# Mutational analysis of a nanobody against a glycogen-binding domain-containing protein

The target was an AMP-activated protein kinase glycogen-binding domain-containing protein from Chloroflexota.

Target sequence: MISGTITESDETDEDWKSQTYVVEVREGFQYFFDLTALDGDVVGVWSPDLGDYIIEVSPSVTTRSVPYVFSEGGKQELFIQSPAPHVPSPFTFKIWSPR

Starting nanobody, numbered sequentially along the chain: QVQLVETGGGLVQAGGSLRLSCVASGGTSSIYNIGWFRQAPGKERDFVAGIIFRLDFTYYQDSVKGRFTISRDNAKNTVYLQMNSLKPEDTAVYYCKANLLSTPNSGDSSKVWGRGTLVTVSS

Modelled complex:
């Protein structure tokens, strides 16, 4: 489990703040992504493997868990992001597999 | 590909109102969010307001909260910025920007900017 906060000092696009994480995954394994926005902000986890957000939370749904299977094994970059005006954006994040 | 065109800029007296439009064309289903930015002479481009389409979620810079409203008309592929209680400090070129689903972090090819529309607020 990772607890973190997206802040003004994080990697910046013009309107997004982002932190990059690297995880080691096995191809074909089903993982679960658990994400909670502790202040009810928008937080999302974007993956190059999908070309989209694997999971995102917002004030209307502040915690979620979603299954995901990676198309390739090995090191995968994950981008945890929040809109810039909403930082600091505290979150908890967990990626896990039942086995 | 996706193109954005801003309209609605002009000259207005302090306390007045304007509505800006950001009209999107080409591949618009790939747009994740649209944001409004502004750049005053000699200053850096600043974020103003944004809307995330999939979440129907709007967000604002503190200095414009309560005065500006961002909204969307899906049928017209248009995002509006309603600007009320305008101040001389709001004078700037206003740009709209789209981030495409391919990522906010995938580099410049995932971002689309409009050409800008000038807003001048006289005292």
């Amino acid at each position: 489990m990772i607890s973190g906060t997206i802040t003004e000092s994080d990697e910046t696009d013009e309107d997004w703040k982002s932190q990059t994480y690297v995880v080691e995954v096995r191809e074909g394994f089903q993982y679960f992504f658990d994400l909670t926005a502790l202040d009810g902000d928008v937080v999302g986890v974007w993956s190059p493997d999908l070309g989209d957000y694997i999971i995102e939370v917002s004030p209307s749904v502040t915690t979620r868990s979603v299954p995901y299977v990676f198309s390739e094994g090995g090191k995968q970059e994950l981008f945890i992001q929040s809109p810039a005006p909403h930082v600091p954006s505290p979150f908890t994040f967990k990626i896990w597999s039942p086995r | 590909q996706v193109q954005l065109v801003e309209t609605g800029g002009g000259l207005v007296q302090a306390g007045g109102s304007l509505r800006l439009s950001c009209v999107a064309s080409g591949g618009t289903s790939s747009i994740y969010n649209i944001g409004w930015f502004r750049q005053a002479p000699g200053k850096e481009r600043d974020f103003v307001a944004g809307i995330i389409f999939r979440l129907d979620f709007t967000y604002y810079q503190d200095s414009v909260k309560g005065r500006f409203t961002i909204s969307r008309d899906n049928a017209k592929n248009t995002v509006y910025l309603q600007m009320n209680s305008l101040k001389p400090e709001d004078t700037a070129v206003y740009y709209c920007k789209a981030n495409l689903l391919s990522t906010p972090n995938s580099g410049d090819s995932s971002k689309v900017w409009g050409r800008g529309t000038l807003v001048t607020v006289s005292s």

All structures, and all judgments of whether a mutation strengthened, weakened or maintained binding, were computed rather than measured.

## 1. Candidate p.Tyr32Ser

Computationally, the binder carrying p.Tyr32Ser bound unfavorably compared with the starting design, which remained the current lead. In CDR1, Tyr32 had rested against target Trp16 and Tyr53 and formed a hydrogen bond with target Glu56. The variant could not be placed reliably on the target, but serine is probably too short to replace either the ring or the hydroxyl at its tip.

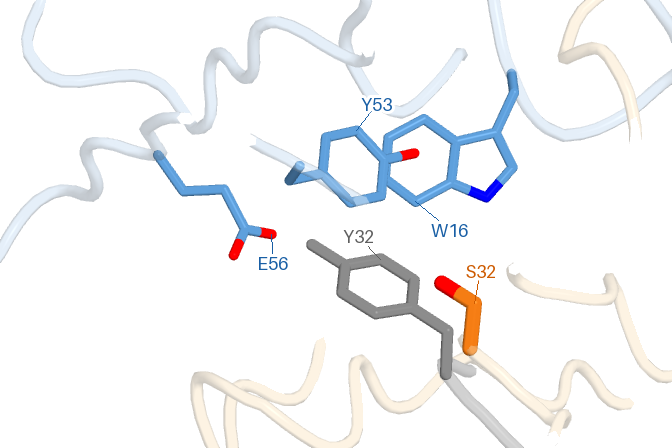
The p.Tyr32Ser site, with the old side chain in gray, the new one in orange, and target Trp16, Tyr53 and Glu56 in blue. Each close-up shows one of several predicted models, with close polar atoms joined by dashes; a bond that most other predictions lack is treated as absent in the text.

## 2. Candidate p.Thr103Tyr

Applied to the current lead, p.Thr103Tyr was predicted to be roughly binding-neutral and was not kept. Thr103 in CDR3 had packed against target Trp46, whereas tyrosine only grazed it. The larger ring apparently found no useful additional surface.

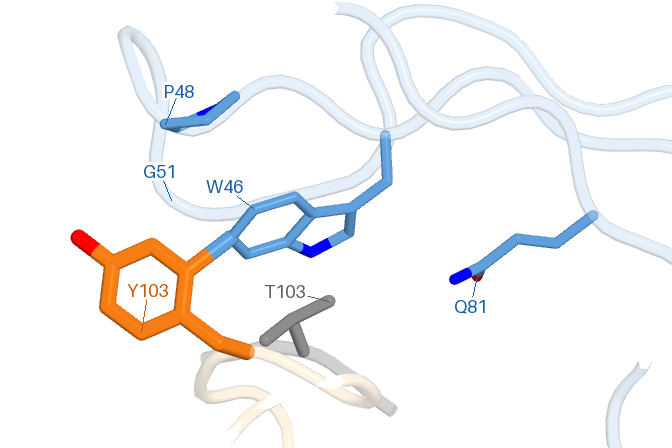
Mutation p.Thr103Tyr with target Trp46, Pro48, Gly51 and Gln81.

## 3. Candidate p.Asn33Trp

The modelled interface after p.Asn33Trp was plausibly less stable, and the candidate was dropped. Asn33 in CDR1 had hydrogen-bonded to target Asp15 and lain against target Trp16. Tryptophan touched both but lacked the hydrogen bond. Although contacts appeared elsewhere, binder Phe37 and Phe47 lost packing with target Glu14 and Asp15, respectively. Bulk seemed a poor substitute for a polar partner to the carboxylate.

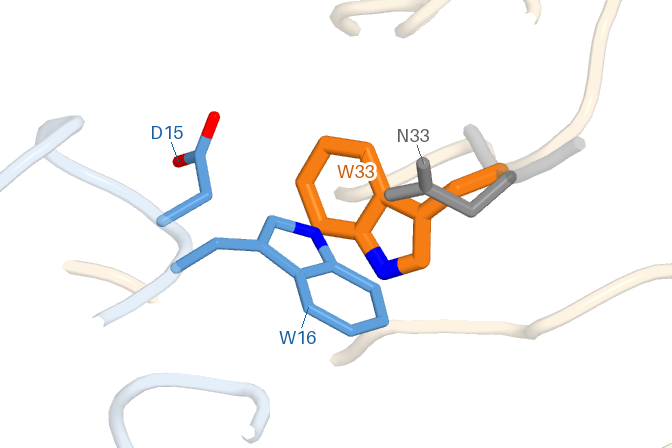
Mutation p.Asn33Trp beside target Asp15 and Trp16.

## 4. Candidate p.Tyr59Glu

Our model suggested that p.Tyr59Glu greatly hindered recognition of the target, so the current lead stood. Tyr59 in CDR2 had covered target Pro83, Pro85 and His86, whose rings suit an aromatic partner. No dependable bound structure emerged for the variant. Glutamate presumably gave up this packing while bringing negative charge toward target Asp15.

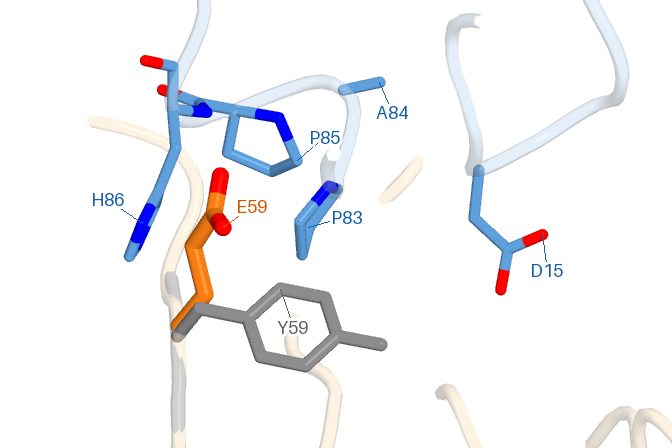
The p.Tyr59Glu variant laid onto the earlier design's pose, with target Asp15, Pro83, Pro85 and His86.

## 5. Candidate p.Leu101Phe

The p.Leu101Phe variant was expected to bind more strongly than the current lead, and replaced it. This CDR3 position kept its backbone hydrogen bond to target Trp46, and the new ring also packed against target Asp52. Nearby, binder Pro104 gained contact with target Phe79, and binder Asn105 with target Trp16 and Tyr53. The broader engagement of the loop may have outweighed the loss of a hydrogen bond from binder Asn99 to target Asp15.

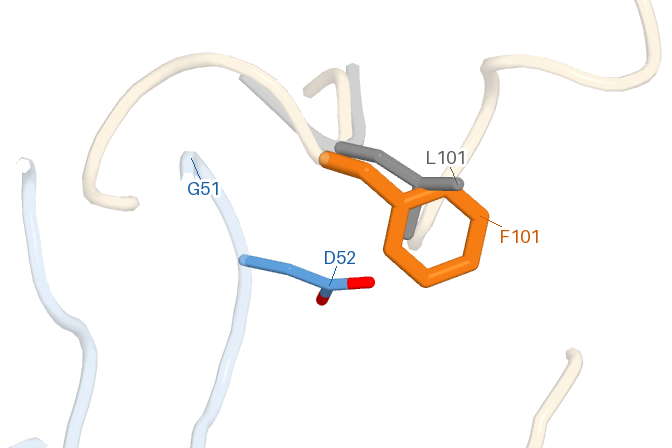
Mutation p.Leu101Phe with target Gly51 and Asp52.

## 6. Candidate p.Ile52Glu

Computationally, the binder carrying p.Ile52Glu bound much less favorably than the current lead and was discarded. Ile52 in CDR2 had made hydrophobic contact with target Trp16. The variant's placement was uncertain, but a likely penalty was the cost of stripping water from a carboxylate beside the indole ring, on an already acidic target.

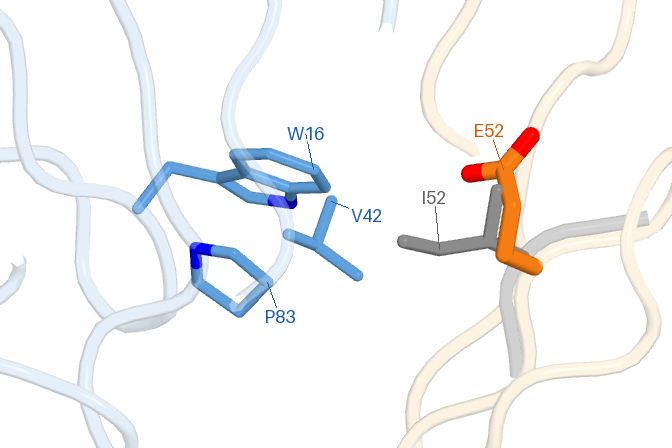
The p.Ile52Glu variant laid onto the earlier design's pose, with target Trp16, Val42 and Pro83.

## 7. Candidate p.Asn33Arg

Applied to the current lead, p.Asn33Arg was predicted to favor binding, and it was carried forward with Phe101. By this stage Asn33 contacted only target Trp16. Arginine preserved that packing and added salt bridges to target Asp13 and Asp15, its long chain and broad, positive guanidinium group apparently suiting this acidic loop. In the binder framework, Phe47 gained packing and a backbone hydrogen bond with target Glu14, although binder Asp46 came close to the like charge of that glutamate.

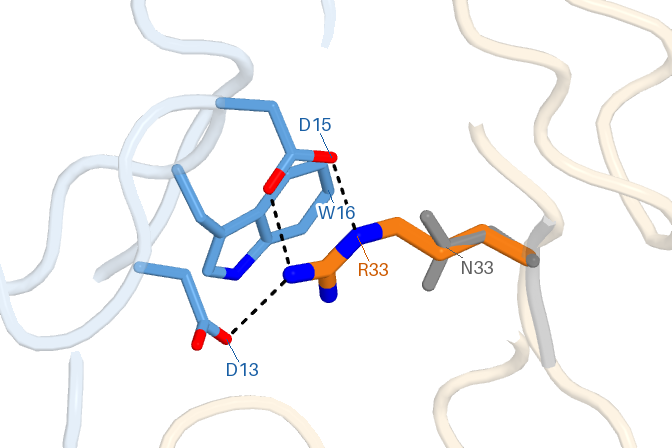
Mutation p.Asn33Arg with target Asp13, Asp15 and Trp16.

## 8. Candidate p.Thr103Pro

The modelled interface after p.Thr103Pro was plausibly far less stable, so threonine was retained. Thr103 now only brushed target Trp46, and proline packed against it more fully, so the local contacts did not explain the result. Proline may have constrained the CDR3 backbone with more distant consequences: binder Arg33 lost its salt bridge to target Asp13, and binder Phe47 its backbone hydrogen bond to target Glu14.

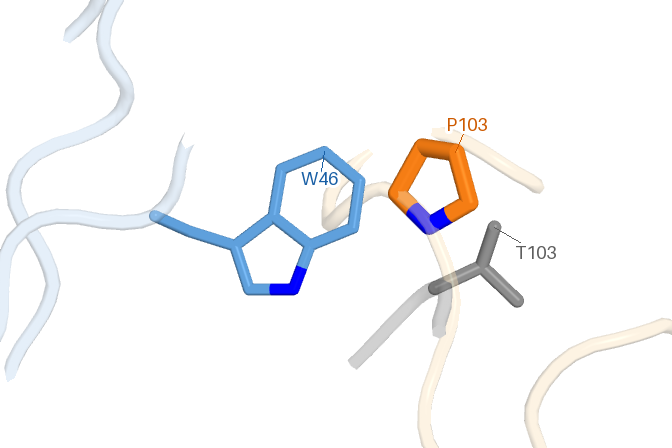
Mutation p.Thr103Pro beside target Trp46.

## 9. Candidate p.Tyr32Phe

Our model suggested that p.Tyr32Phe severely hindered recognition, and it was not adopted. Tyr32 had packed against target Trp16, Tyr53 and Glu56 and hydrogen-bonded to the last of these. Phenylalanine, which lacks only the hydroxyl, retained just the Tyr53 contact. Taken with the serine result, this implied that a hydroxyl held at the end of a ring both engaged Glu56 and helped seat that ring.

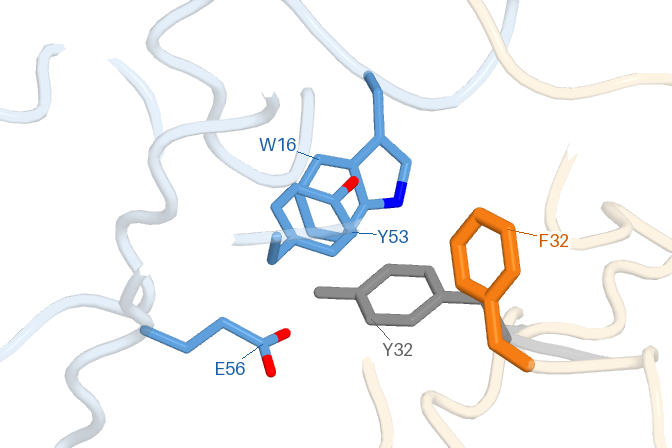
Mutation p.Tyr32Phe with target Trp16, Tyr53 and Glu56.

## 10. Candidate p.Pro104Gly

The p.Pro104Gly variant was expected to bind on par with the current lead, which stayed in place. Pro104 in CDR3 had leaned on target Trp46, whereas glycine made a backbone hydrogen bond to target Gln81. This bond, along with new packing of binder Asn105 against target Trp16, may have compensated for the missing ring.

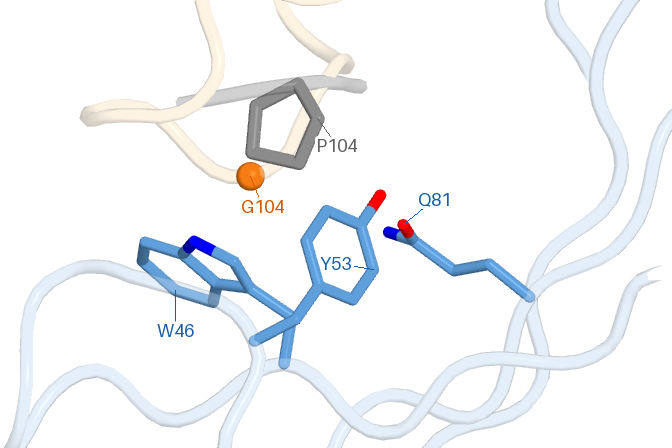
Mutation p.Pro104Gly with target Trp46, Tyr53 and Gln81.

## 11. Candidate p.Arg33Lys

Computationally, the binder carrying p.Arg33Lys bound far less favorably than the current lead and was set aside. Lysine kept the packing with target Trp16 and the salt bridge to Asp15, and hydrogen-bonded to the Asp15 backbone, but it no longer bridged to Asp13. Binder Phe47 also lost its hold on target Glu14. Positive charge alone thus seemed insufficient, probably because a compact ammonium group cannot span the aspartates as guanidinium can.

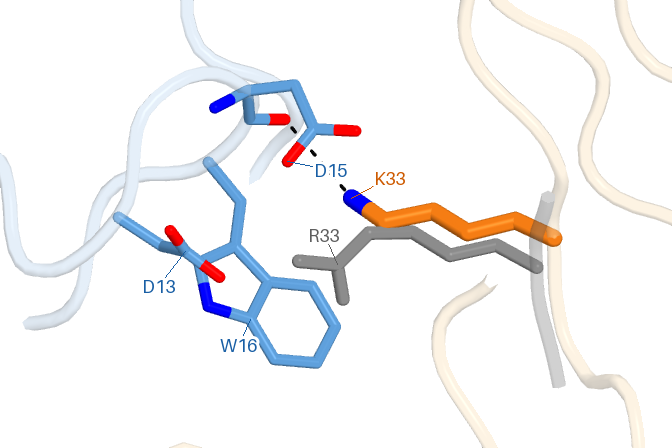
Mutation p.Arg33Lys beside target Asp13, Asp15 and Trp16.

## 12. Candidate p.Arg33Ser

Applied to the current lead, p.Arg33Ser was predicted to disfavor binding strongly, and arginine stayed. Small and neutral, serine lost the salt bridges to target Asp13 and Asp15 and scarcely reached Trp16. Binder Lys97 gained a salt bridge to target Glu14, and binder Asn99 a hydrogen bond to Asp15, but these evidently fell short of replacing arginine.

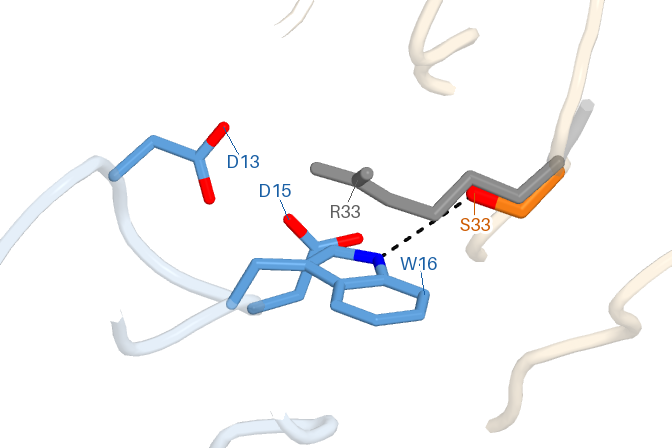
Mutation p.Arg33Ser with target Asp13, Asp15 and Trp16.

## 13. Candidate p.Tyr59Asp

The modelled interface after p.Tyr59Asp was plausibly much less stable, and the candidate was rejected. In the current lead, Tyr59 hydrogen-bonded to target Asp15 and lay against Asp15, Pro83 and Pro85. Aspartate exchanged these for packing and a hydrogen bond with target His86, while binder Arg33 lost its bridge to target Asp13. As with glutamate, removing the ring and adding negative charge could both have contributed.

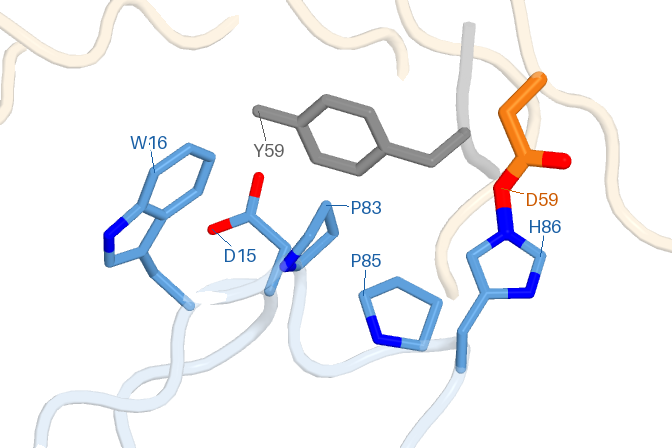
Mutation p.Tyr59Asp with target Asp15, Trp16, Pro83, Pro85 and His86.

## 14. Candidate p.Phe101Asn

Our model suggested that p.Phe101Asn left recognition essentially unaffected, and phenylalanine was kept. The backbone hydrogen bond to target Trp46 persisted, and a hydrogen bond to target Asp52 replaced the ring's packing there. Aromaticity therefore appeared dispensable. What phenylalanine and asparagine shared, and the original leucine lacked, was some contact with Asp52.

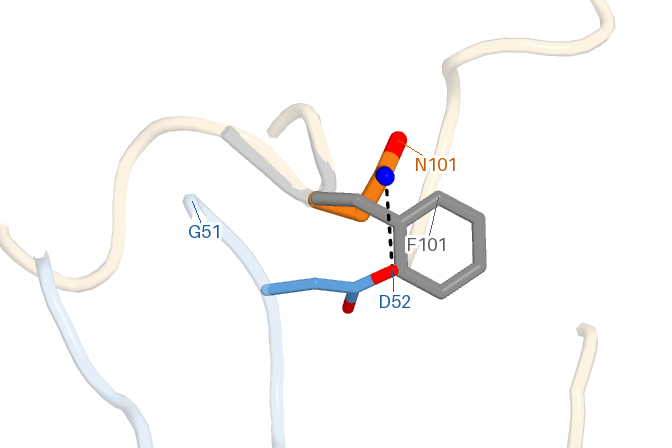
Mutation p.Phe101Asn beside target Gly51 and Asp52.

## 15. Candidate p.Ser106Ile

The p.Ser106Ile variant was expected to bind about as well as the current lead and was not taken forward. Ser106 in CDR3 had only skimmed target Thr12 and Asp13, whereas isoleucine packed against Thr12 and Phe79. Binder Thr103 and Pro104 gained backbone hydrogen bonds to the target, but the bonds from binder Asn99 to target Asp13 and from binder Asn105 to target Gln81 disappeared. Gains and losses may have cancelled.

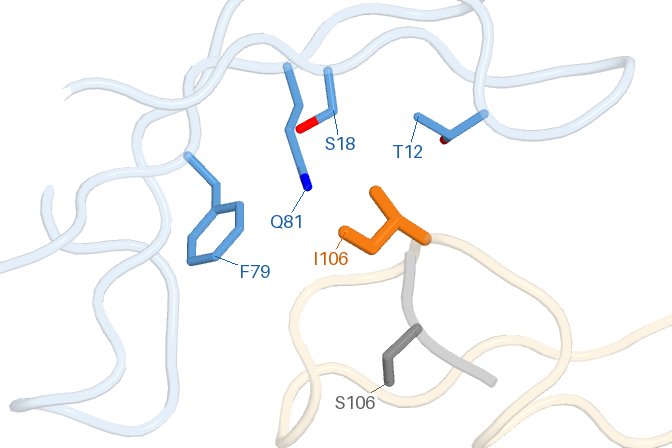
Mutation p.Ser106Ile with target Thr12, Ser18, Phe79 and Gln81.

## 16. Candidate p.Arg33Met

Computationally, the binder carrying p.Arg33Met bound very unfavorably compared with the current lead, which was retained. Methionine made only marginal contact with target Asp15, losing arginine's salt bridges and its packing with target Trp16, and the binder shifted on the target. A long, flexible side chain without charge seemed unable to secure the acidic loop.

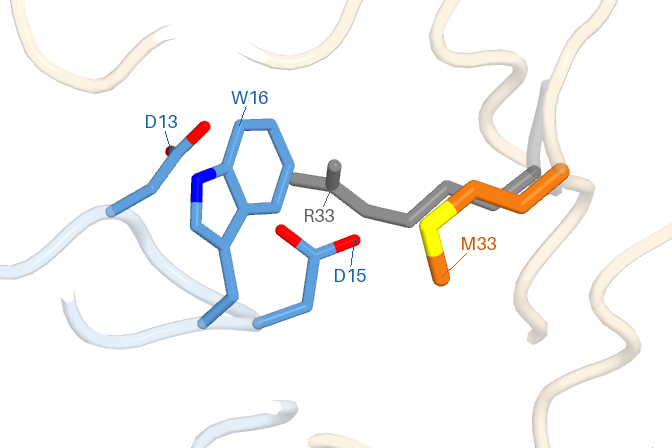
Mutation p.Arg33Met with target Asp13, Asp15 and Trp16.

## 17. Candidate p.Phe57Trp

Applied to the current lead, p.Phe57Trp was predicted to disfavor binding and was dropped. Phe57 in CDR2 had nestled among target Val42, Pro59, Pro83 and His86. Despite its greater size, tryptophan contacted only Val42 and Pro59, suggesting that the indole fitted this largely nonpolar site less well than a phenyl ring.

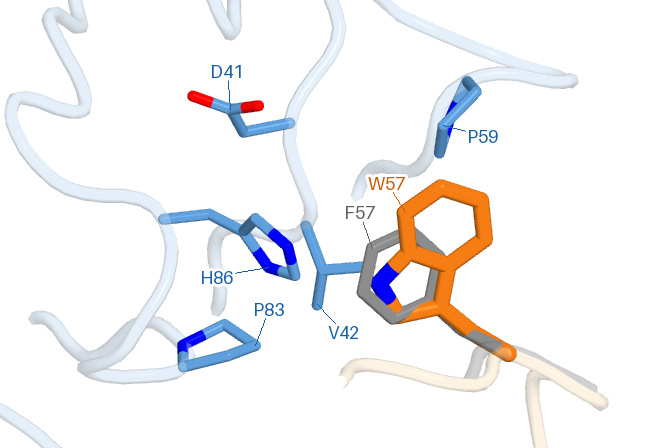
Mutation p.Phe57Trp with target Asp41, Val42, Pro59, Pro83 and His86.

## 18. Candidate p.Arg33Leu

The modelled interface after p.Arg33Leu was plausibly far less stable, leaving the current lead unchanged. Leucine still packed against target Trp16 but could form no salt bridge with Asp13 or Asp15, and binder Phe47 again parted from target Glu14. Hydrophobic contact apparently supplied only part of arginine's contribution.

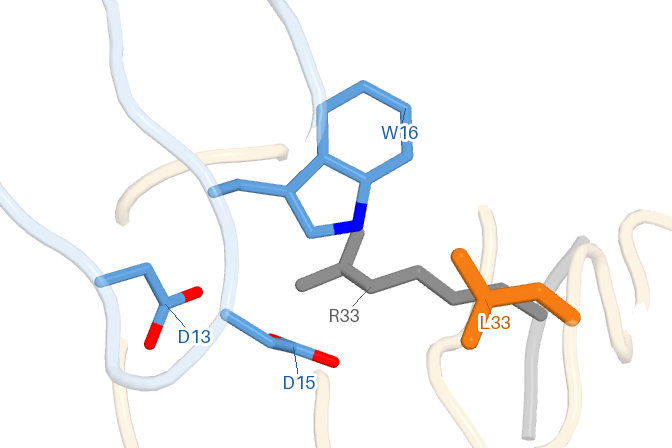
Mutation p.Arg33Leu beside target Asp13, Asp15 and Trp16.

## 19. Candidate p.Leu55Ile

Our model suggested that p.Leu55Ile hindered recognition, so leucine was kept. Leu55 in CDR2 had touched target Val42, Glu56 and Ser58, whereas isoleucine reached only Val42. Binder Phe57 also lost contact with target Pro83. Since the isomers are similarly hydrophobic, shape was the likely cause, isoleucine branching closer to the backbone.

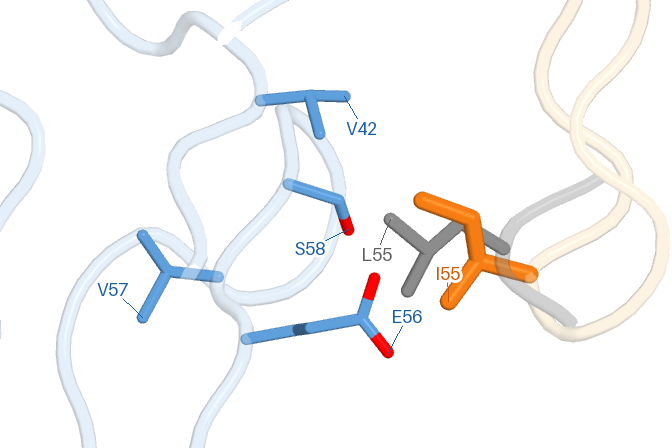
Mutation p.Leu55Ile with target Val42, Glu56, Val57 and Ser58.

## The resulting design and the target's preferences

The best design combined p.Leu101Phe and p.Asn33Arg. It was predicted to bind far better than the starting nanobody, and its interface was modelled with moderate confidence.

Final sequence: QVQLVETGGGLVQAGGSLRLSCVASGGTSSIYRIGWFRQAPGKERDFVAGIIFRLDFTYYQDSVKGRFTISRDNAKNTVYLQMNSLKPEDTAVYYCKANLFSTPNSGDSSKVWGRGTLVTVSS

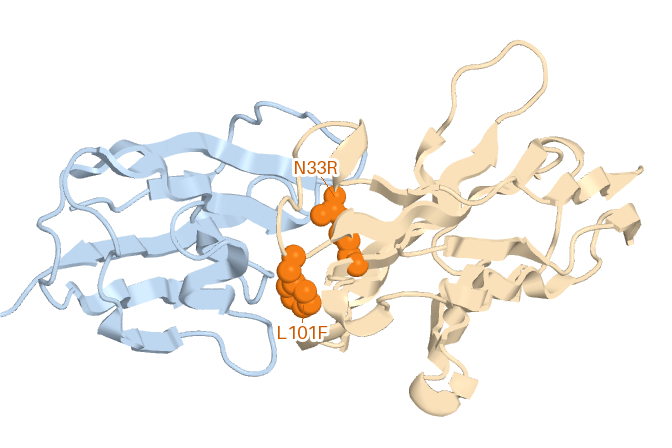
The whole final complex, with the target in pale blue, the binder in pale orange, and side chains that differ from the start as orange spheres.

The predictions favored a binder that complemented the target's acidic loop, from Asp13 to Asp15, while packing around the adjacent Trp16. Arginine at binder position 33 did both, with binder Lys97 and Lys111 supplying further salt bridges. Around target Trp16, the models also preferred tyrosine at binder position 32, where its hydroxyl reached target Glu56, and hydrophobic isoleucine at position 52. Binder Leu55, Phe57 and Tyr59 provided the preferred shapes for the surface formed by target Val42 and the nearby prolines. In CDR3, position 101 benefited from a side chain that engaged target Asp52, whether by packing or by hydrogen bonding, while positions 104 and 106 tolerated the mutations tried.

The predictions weighed most heavily against acidic residues at binder positions 52 and 59, loss of the Tyr32 hydroxyl, proline at position 103, and every tested replacement of Arg33, even lysine. They also disfavored tryptophan at positions 33 and 57 and altered branching at position 55, where fit appeared to matter more than size or hydrophobicity.